Mutating a nanobody against an RNA 2',3'-cyclic phosphodiesterase

The target was the RNA 2',3'-cyclic phosphodiesterase of Pseudoalteromonas luteoviolacea.

Target sequence: MATRRLFFGIGLDEQATSTIQQWLSRSVAHHQPPTLARNWHITLAFLAQVDTPTTDALIEFAEQLKGAPFELQFSQSGYWAHNGIFYLPPAPSDALGSLAAPLRALSEQWQLYTNPYPYSPHITLFRNHKPTPQVRAPMTPFTLTVTKFHLYHSHSSQDGLHYTPIASFGLSA

Starting nanobody, numbered sequentially along the chain: DVQLQESGGGLVQAGGSLRLSCAASGSIFSKLVAGWWRQAPGKEREFVARIVRGTSVFLADSVKGRFTISIDSAENTLALQMNRLKPEDTAVYYCFAGLYRLYWGQGTQVTVSS

Structure prediction before any mutation:
């Protein structure tokens, strides 16, 4: 059976994307390009290679999840020295954790992907950047309102890497 | 709640075959995720096989080519055909099924003598 590289995630809006792009351009010294802005997201659960019957089961699972919309606050950056990832974490959010937990548990229980680390939500801006990019001025804080999440297909085209939502799931109040 | 009941375990000589079955109190296997885990004495649980929506099969590397997972839709049972059994296959075998919530059976003992 054909497989696709899938993950659950939350996309950014245009305002958040513009804020990050301006901050990186004006206030962060770096020696390689950032990750593609069109692909910026917060991962909920990585699923790896998934066939069509399993994709349909994932969609049915995600459609049964319940939760209200919530907000995420971004004001700081972080860096993981061992892999050179420079990222933006949101301020702690119980709602985000509650959304990710069942999706991450499913991925392990169905033996799709096992993440060895605790959930650490973030937007990845650089990979393999050593030493850390130098932050010369703080970013402008921004709020992301989360009203939906997506099942993304990670694929390459003539334009490079794309994350394309193949299903979307609304959070209702 | 769904109740799952394993059967077909027992003692078998190395190189032999055994067929495990898992019956459900509801008609769930062909629509959901179902499969088998096992646990040998003193070891952590080990994934064996899953089947999704009756068609998508995934087997652990340790059992590929020897084990087959299937669903009998007419009898609403999940099966694990185990061929060319080895002593290291000795374990309690647990079936599971579900989607949002997974349900587990009580387990059936498989013992493979050398």
């Amino acid at each position: 059976m054909a497989t696709r590289r899938l993950f659950f995630g939350i996309g950014l809006d245009e305002q958040a994307t513009s804020t990050i792009q301006q901050w990186l351009s004006r206030s962060v010294a770096h020696h390689q390009p950032p990750t593609l802005a069109r692909n910026w997201h917060i991962t909920l659960a990585f699923l790896a290679q998934v066939d069509t019957p399993t994709t349909d089961a994932l969609i049915e699972f995600a459609e049964q999840l319940k939760g209200a919309p919530f907000e995420l606050q971004f004001s700081q950056s972080g860096y993981w020295a061992h892999n050179g990832i420079f990222y933006l974490p949101p301020a702690p959010s119980d709602a985000l954790g509650s959304l990710a937990a069942p999706l991450r548990a499913l991925s392990e229980q169905w033996q799709l992907y096992t993440n060895p680390y605790p959930y650490s939500p973030h937007i990845t801006l650089f990979r393999n950047h050593k030493p850390t990019p130098q932050v010369r001025a703080p970013m402008t804080p921004f709020t992301l309102t989360v009203t939906k999440f997506h099942l993304y297909h990670s694929h390459s085209s003539q334009d490079g890497l794309h994350y394309t939502p193949i299903a979307s799931f609304g959070l209702s109040a | 709640d769904v109740q799952l009941q394993e059967s077909g375990g027992g003692l078998v000589q190395a190189g032999g075959s055994l067929r495990l079955s898992c019956a459900a109190s509801g008609s769930i296997f062909s629509k959901l995720v179902a499969g088998w885990w096992r646990q040998a004495p003193g070891k952590e649980r080990e994934f064996v096989a899953r089947i999704v929506r009756g068609t998508s099969v995934f087997l652990a590397d340790s059992v590929k080519g020897r084990f087959t997972i299937s669903i009998d839709s007419a009898e609403n049972t999940l099966a694990l055909q185990m061929n060319r059994l080895k002593p290291e296959d000795t374990a309690v075998y647990y079936c599971f099924a579900g989607l949002y919530r997974l349900y587990w059976g009580q387990g059936t003992q498989v013992t493979v003598s050398s």

Every structure and every effect on binding described here was predicted by computation, and none was measured.

1. Per the model, Ser56Arg/Leu99Val probably lowered affinity for the target sharply. In the starting binder, Ser56 of CDR2 hydrogen-bonded to the target's Asp51 and Thr54 and lay against its Pro53, while Leu99 of CDR3 rested on the target's helical residues Ala57, Glu60 and Trp110. The mutant could not be placed on the target with confidence. Arginine is far longer than serine and valine reaches less far than leucine, so either could have been responsible. The starting design remained the incumbent.

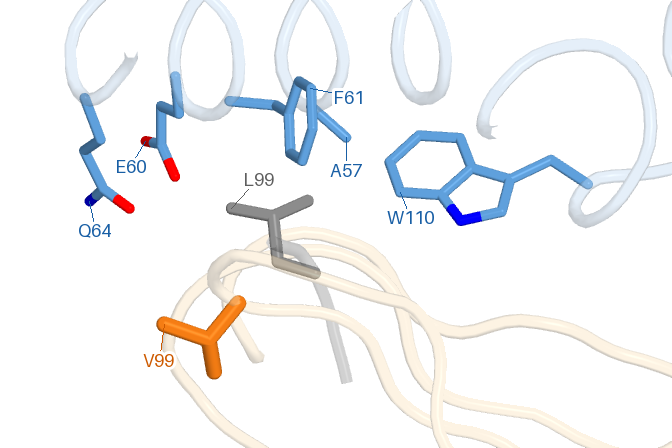
Leu99Val beside the target's Ala57, Glu60, Phe61, Gln64 and Trp110, with the old side chain gray, the new one orange and target residues blue. Throughout, dashed lines are the polar contacts of just the one model drawn; the description keeps to bonds found in a majority of the models.

2. Phe58Leu, applied to this binder, yielded a tighter predicted binder of the target. Phe58, in CDR2, had only grazed the target's loop residue Gln111, whereas leucine settled against it. The binder's Arg53 also picked up a contact with the target's Ala57. I suspect the smaller, more pliable side chain fitted beside Gln111 better than a flat ring and let CDR2 seat more closely. This mutant became the incumbent.

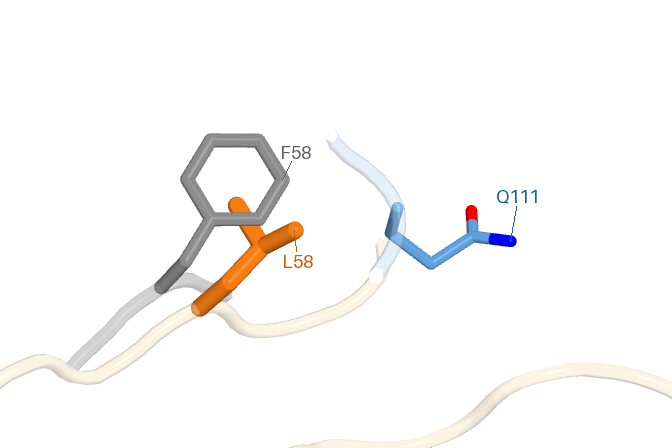
Phe58Leu next to the target's Gln111.

3. Modelled engagement of the target by the Gly98Ala mutant waned steeply. Gly98, in CDR3, had made no consistent contact with the target, yet adding a methyl group left no reliable model of the complex. The contacts do not explain this, although glycine may permit a backbone shape or a close approach that the neighbouring Leu99 depends on. Gly98 was kept.

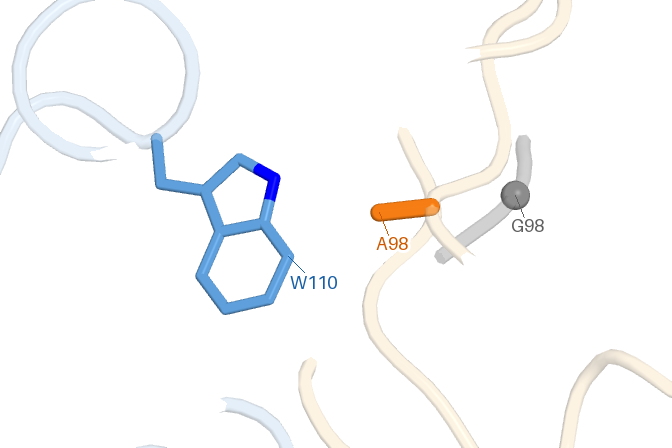
Gly98Ala near the target's Trp110.

4. I'd call Leu58Tyr/Leu99Ser a heavy loser for predicted binding. In the incumbent, the binder's Leu58 leaned on the target's Gln111, and its Leu99 lay across Ala57, Glu60, Phe61 and Trp110. The mutant had no trustworthy pose. Tyrosine put a ring back where leucine had done better than phenylalanine, and serine offered a small polar group to a largely hydrophobic patch. Both are plausible causes, and neither mutation was retained.

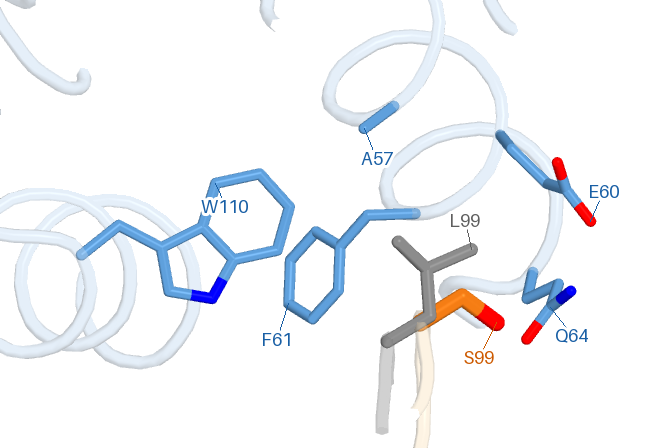
Leu99Ser with the target's Ala57, Glu60, Phe61, Gln64 and Trp110.

5. Carrying Ser56Gly, the binder was severely impaired in predicted binding relative to the incumbent. Ser56 had hydrogen-bonded to the target's Asp51 and Thr54 and touched Pro53, and without its side chain the model found no convincing complex. This single mutation suggests that the hydroxyl anchors CDR2 where the target's loop runs into a helix, though glycine may also have loosened the binder's backbone. Ser56 stayed.

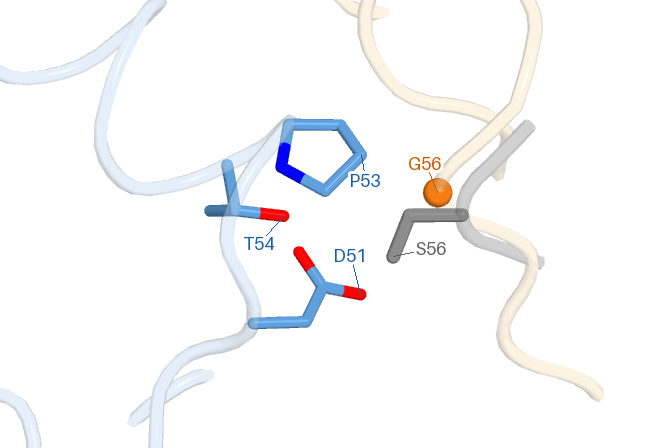
Ser56Gly opposite the target's Asp51, Pro53 and Thr54.

6. Arg53Ile/Ser56Asn probably lowered affinity a great deal, according to the model. The binder's Arg53, in CDR2, had stretched along the target's Pro53, Asp56 and Ala57 and formed a salt bridge with Glu60. Isoleucine has neither that reach nor that charge. Asparagine can hydrogen-bond, but perhaps not with the geometry that Ser56 offered the target's Asp51 and Thr54. The mutant's placement was uncertain and the two effects could not be separated, so the incumbent stood.

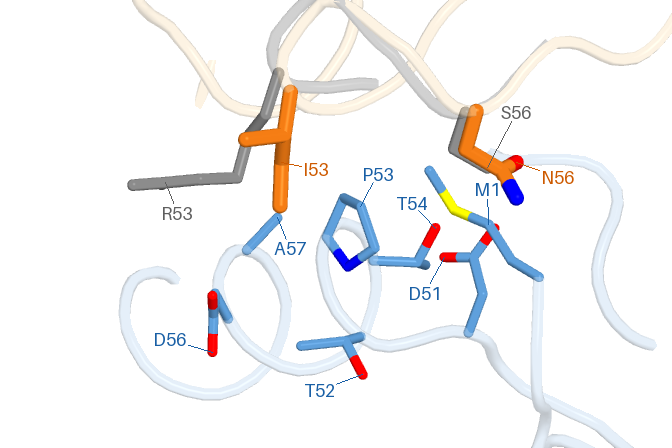
Arg53Ile/Ser56Asn laid onto the earlier design's pose, with the target's Asp51, Pro53, Thr54, Asp56 and Ala57 among the residues drawn.

7. Leu102Arg yielded a looser binder of the target in the prediction. At this CDR3 position arginine lay against the target's Gln109, as leucine had, but over in CDR2 the binder's Arg53 lost its contact with the target's Asp56. The long, charged side chain may have shifted the binder a little while gaining no salt bridge in return. Leu102 was retained.

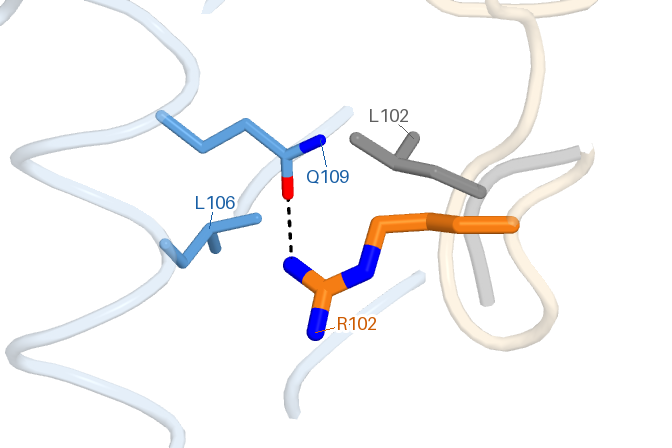
Leu102Arg beside the target's Leu106 and Gln109.

8. Computed engagement of the target by the Arg50Lys/Leu99Gly mutant fell away sharply. The binder's Arg50, in CDR2, had hydrogen-bonded to the backbone of the target's Trp110, and Leu99 had covered Ala57, Glu60, Phe61 and Trp110. No dependable pose survived. Lysine keeps the charge but lacks arginine's planar array of donors, and glycine removes the leucine side chain altogether. Both mutations thus bore on how Trp110 was held, and I cannot blame either alone. They were dropped.

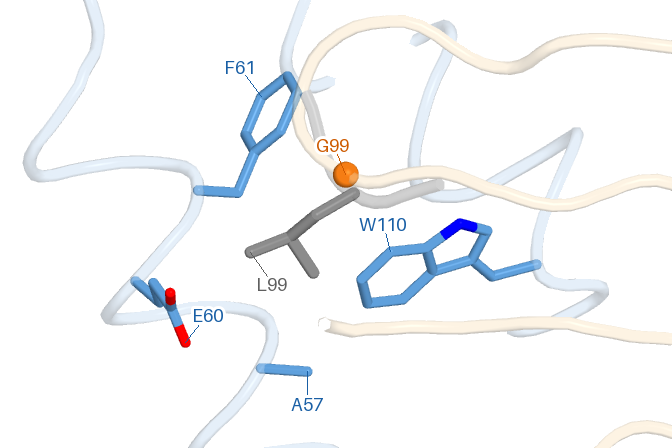
Leu99Gly facing the target's Ala57, Glu60, Phe61 and Trp110.

9. On the prediction, I'd call Val33Met/Arg53Trp a loser by a wide margin. The binder's Val33, in CDR1, had sat against the target's Trp110, and its Arg53 had run over Pro53, Asp56 and Ala57 to pair with Glu60. The model could not settle on a complex for the mutant. Methionine may have crowded Trp110, or the bulky, uncharged tryptophan may have been a poor partner for an acidic helix face. The incumbent was unchanged.

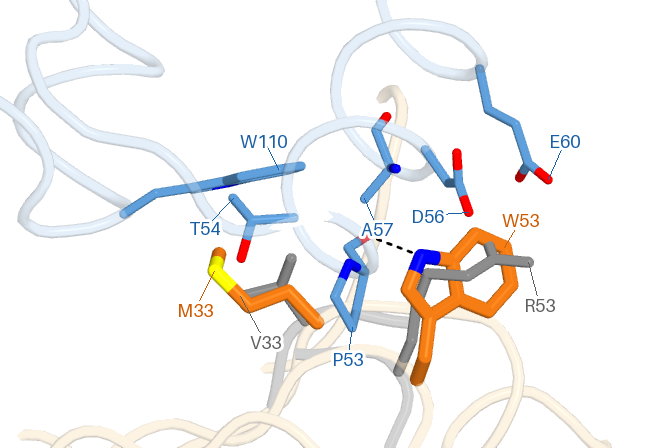
Val33Met/Arg53Trp with the target's Pro53, Thr54, Asp56, Ala57, Glu60 and Trp110.

10. Carrying Val52Ile/Tyr100Leu, the binder was greatly improved in predicted binding over the incumbent. In CDR2, Val52 had touched the target's Thr54, and isoleucine kept that contact while reaching Trp110 as well. In CDR3, Tyr100 had spread over the target's Phe61, Gln64 and Leu65, whereas leucine rested on Phe61 alone, so a broader footprint was evidently not required there. The extra carbon at 52 may have filled a gap beside Trp110, and leucine may have sat more comfortably on Phe61, but no mutant separated the two. Both were carried forward in the new incumbent.

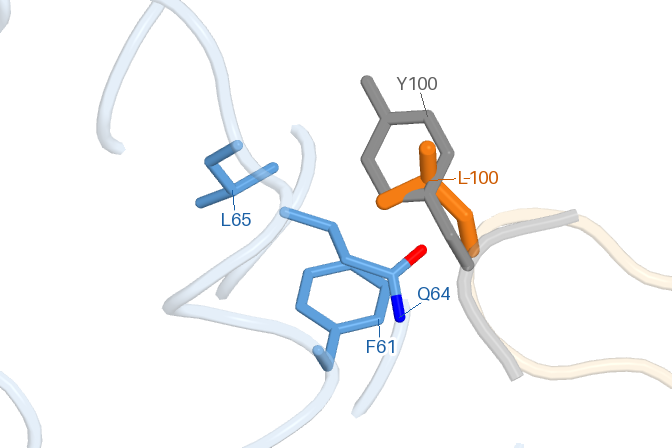
Tyr100Leu beside the target's Phe61, Gln64 and Leu65.

11. By the model's account, Ser56Lys probably cost the binder much of its affinity. Ser56 had still been hydrogen-bonding to the target's Asp51 and Thr54, and with lysine no credible pose emerged. A positive charge near Asp51 looks attractive on paper, but the amine sits at the end of a long chain and would probably overshoot the spot the hydroxyl occupied. Since glycine had also fared badly, I infer that the site wants a short hydrogen-bonding group. Serine was kept.

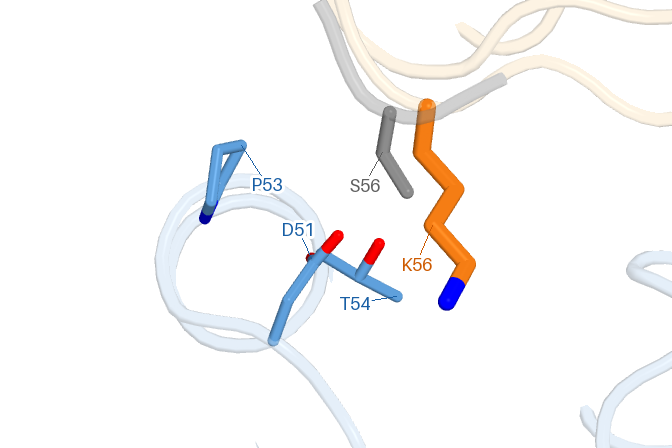
Ser56Lys opposite the target's Asp51, Pro53 and Thr54.

12. Gly98Ala, applied now to the incumbent bearing Ile52 and Leu100, yielded a far looser predicted binder. This time there was a pose to inspect. Where glycine had made no lasting contact, alanine just brushed the target's Trp110, and the binder's adjacent Leu99 came away from Ala57, Glu60 and Phe61. The methyl group seems to have pushed CDR3 off the helix, which could also account for the earlier result at this position. Gly98 again stayed.

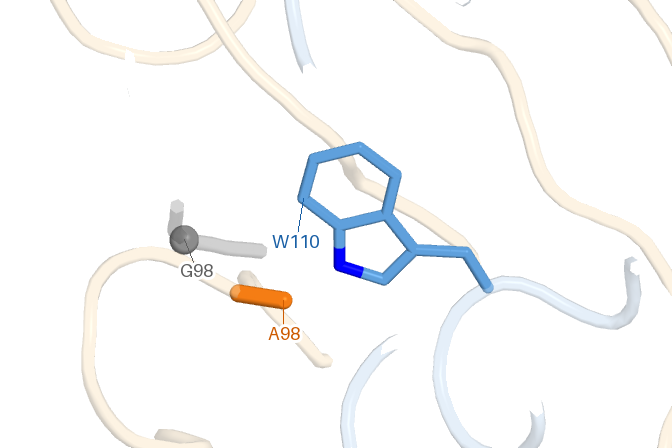
Gly98Ala next to the target's Trp110.

13. Predicted engagement of the target by the Val33Leu mutant weakened greatly. The binder's residue 33 lay against the target's Trp110 both before and after, so the contacts alone give no explanation. My guess is that the space beside the indole suits a compact, beta-branched side chain and not a longer one, which would be consistent with the earlier mutant containing methionine. Val33 was retained.

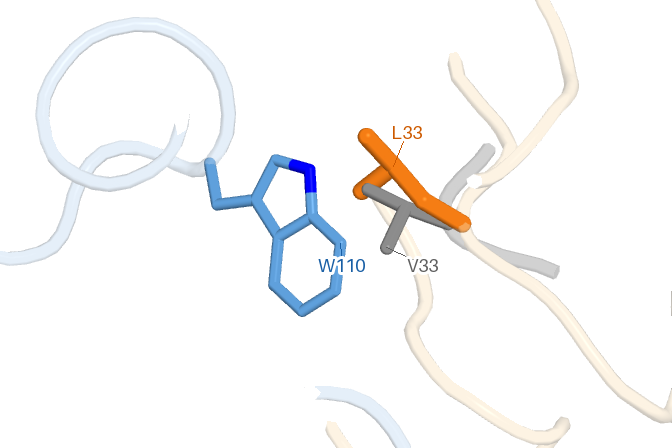
Val33Leu against the target's Trp110.

14. I'd call Leu99Pro a major loser for modelled binding. The binder's Leu99 had spanned the target's Ala57, Glu60, Phe61 and Trp110, while proline merely skimmed Phe61 and Trp110. Here position 99 was changed on its own, and the result suggests that leucine's reach across the two helices matters, although proline could also have distorted CDR3. The incumbent kept its place.

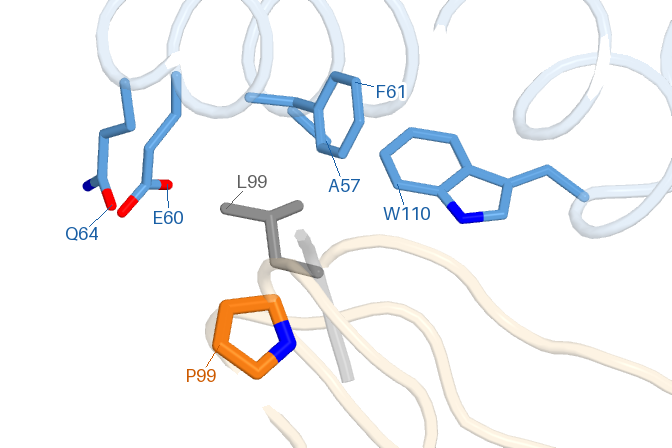
Leu99Pro with the target's Ala57, Glu60, Phe61, Gln64 and Trp110.

15. With Leu102Val, the binder was impaired in computed binding compared with the incumbent. Leucine had made firm contact with the target's Gln109, but the shorter valine hardly reached it, and the binder's Leu99 lost the target's Ala57. As with arginine here, a contact elsewhere slipped, so Leu102 may help set how the binder sits on the target. The mutation was discarded.

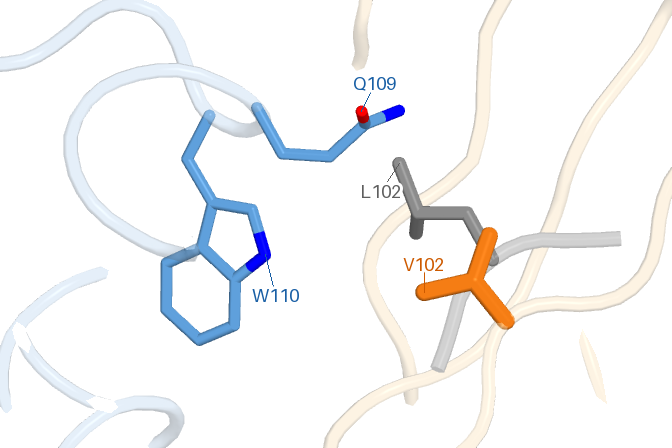
Leu102Val near the target's Gln109 and Trp110.

16. Per the model, Ser56Pro/Leu99Thr probably reduced affinity drastically. Proline has no donor to replace the hydrogen bonds from the binder's Ser56 to the target's Asp51 and Thr54. Threonine is shorter and more polar than Leu99, which had covered the target's Ala57, Glu60, Phe61 and Trp110. The mutant gave no well-defined complex. Both positions had already proved sensitive on their own, so either mutation might have sufficed, and neither was kept.

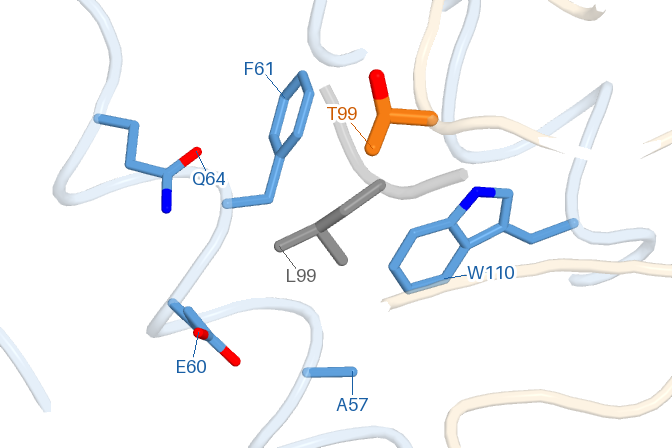
Leu99Thr facing the target's Ala57, Glu60, Phe61, Gln64 and Trp110.

17. Thr55Arg yielded a binder predicted to hold the target more tightly. Thr55, in CDR2, had scarcely reached the target's Pro53, whereas arginine lay against it. No new salt bridge appeared, so I would attribute the gain to the long aliphatic stem covering the proline ring, although a positive charge may also suit this acidic neighbourhood. This mutant became the incumbent.

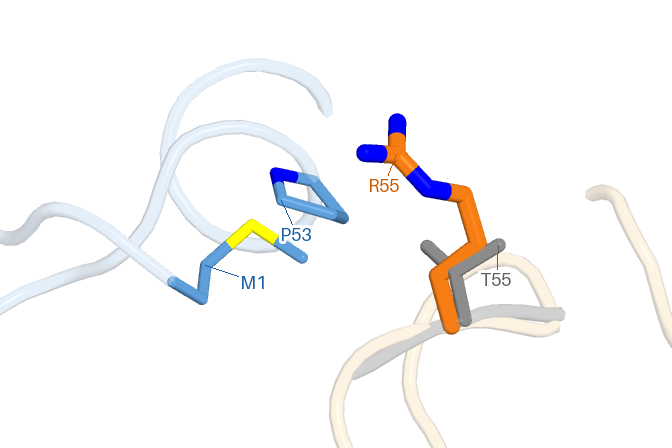
Thr55Arg beside the target's Met1 and Pro53.

18. In the model, engagement of the target by the Val33Gln/Leu102Asn mutant waned dramatically. The binder's Val33 had rested on the target's Trp110 and its Leu102 on Gln109, and the mutant could not be positioned with any assurance. Each mutation put a polar amide in place of a hydrophobic side chain, at positions where even aliphatic substitutes had done worse. Their shares in the loss are unknown, and the incumbent stood.

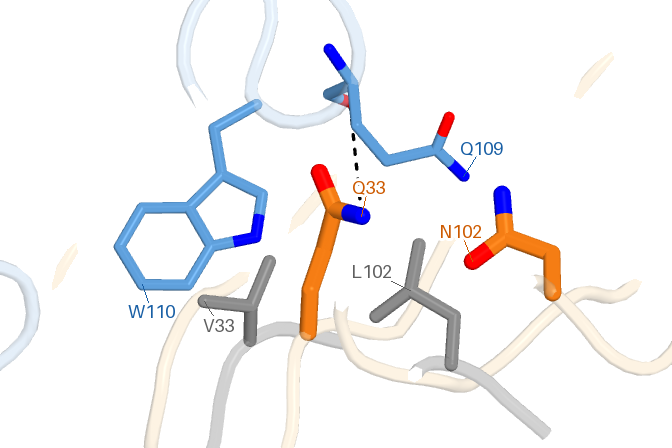
Val33Gln/Leu102Asn with the target's Gln109 and Trp110.

The best design overall carried Val52Ile/Thr55Arg/Phe58Leu/Tyr100Leu. It was predicted to bind far better than the starting nanobody, with a confidently modelled interface.

Final sequence: DVQLQESGGGLVQAGGSLRLSCAASGSIFSKLVAGWWRQAPGKEREFVARIIRGRSVLLADSVKGRFTISIDSAENTLALQMNRLKPEDTAVYYCFAGLLRLYWGQGTQVTVSS

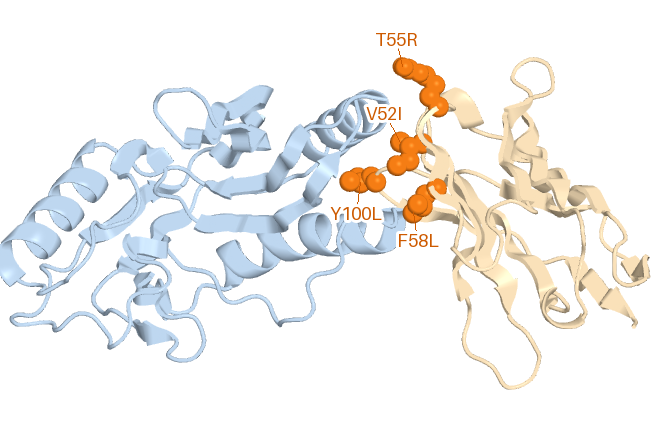
The whole final complex, with the target pale blue, the binder pale orange and the side chains that differ from the start as orange spheres.

For this target, the predictions favor a binder that surrounds Trp110 with well-fitted aliphatic side chains: a compact Val33, Ile52 and, notably, Leu99, which also reaches the target's Ala57, Glu60 and Phe61. Gly98 appears necessary to let that leucine seat. Around this centre they favor leucine at binder positions 58, 100 and 102, against the target's Gln111, Phe61 and Gln109 respectively, with the framework's Phe47 also on Gln111. Ile52 and Leu100 are supported only as a pair.

On the polar side, the predictions favor Ser56 for hydrogen bonds to the target's Asp51 and Thr54, and a long arginine at 55 over the target's Pro53. The binder's Arg50 bonds to the Trp110 backbone and its Arg53 pairs with Glu60; both seem worth keeping, though neither was mutated alone. The changes to avoid are replacing Ser56, adding a side chain at 98, lengthening Val33, shortening Leu99 or Leu102, putting a charge at 102, and returning an aromatic ring to 58.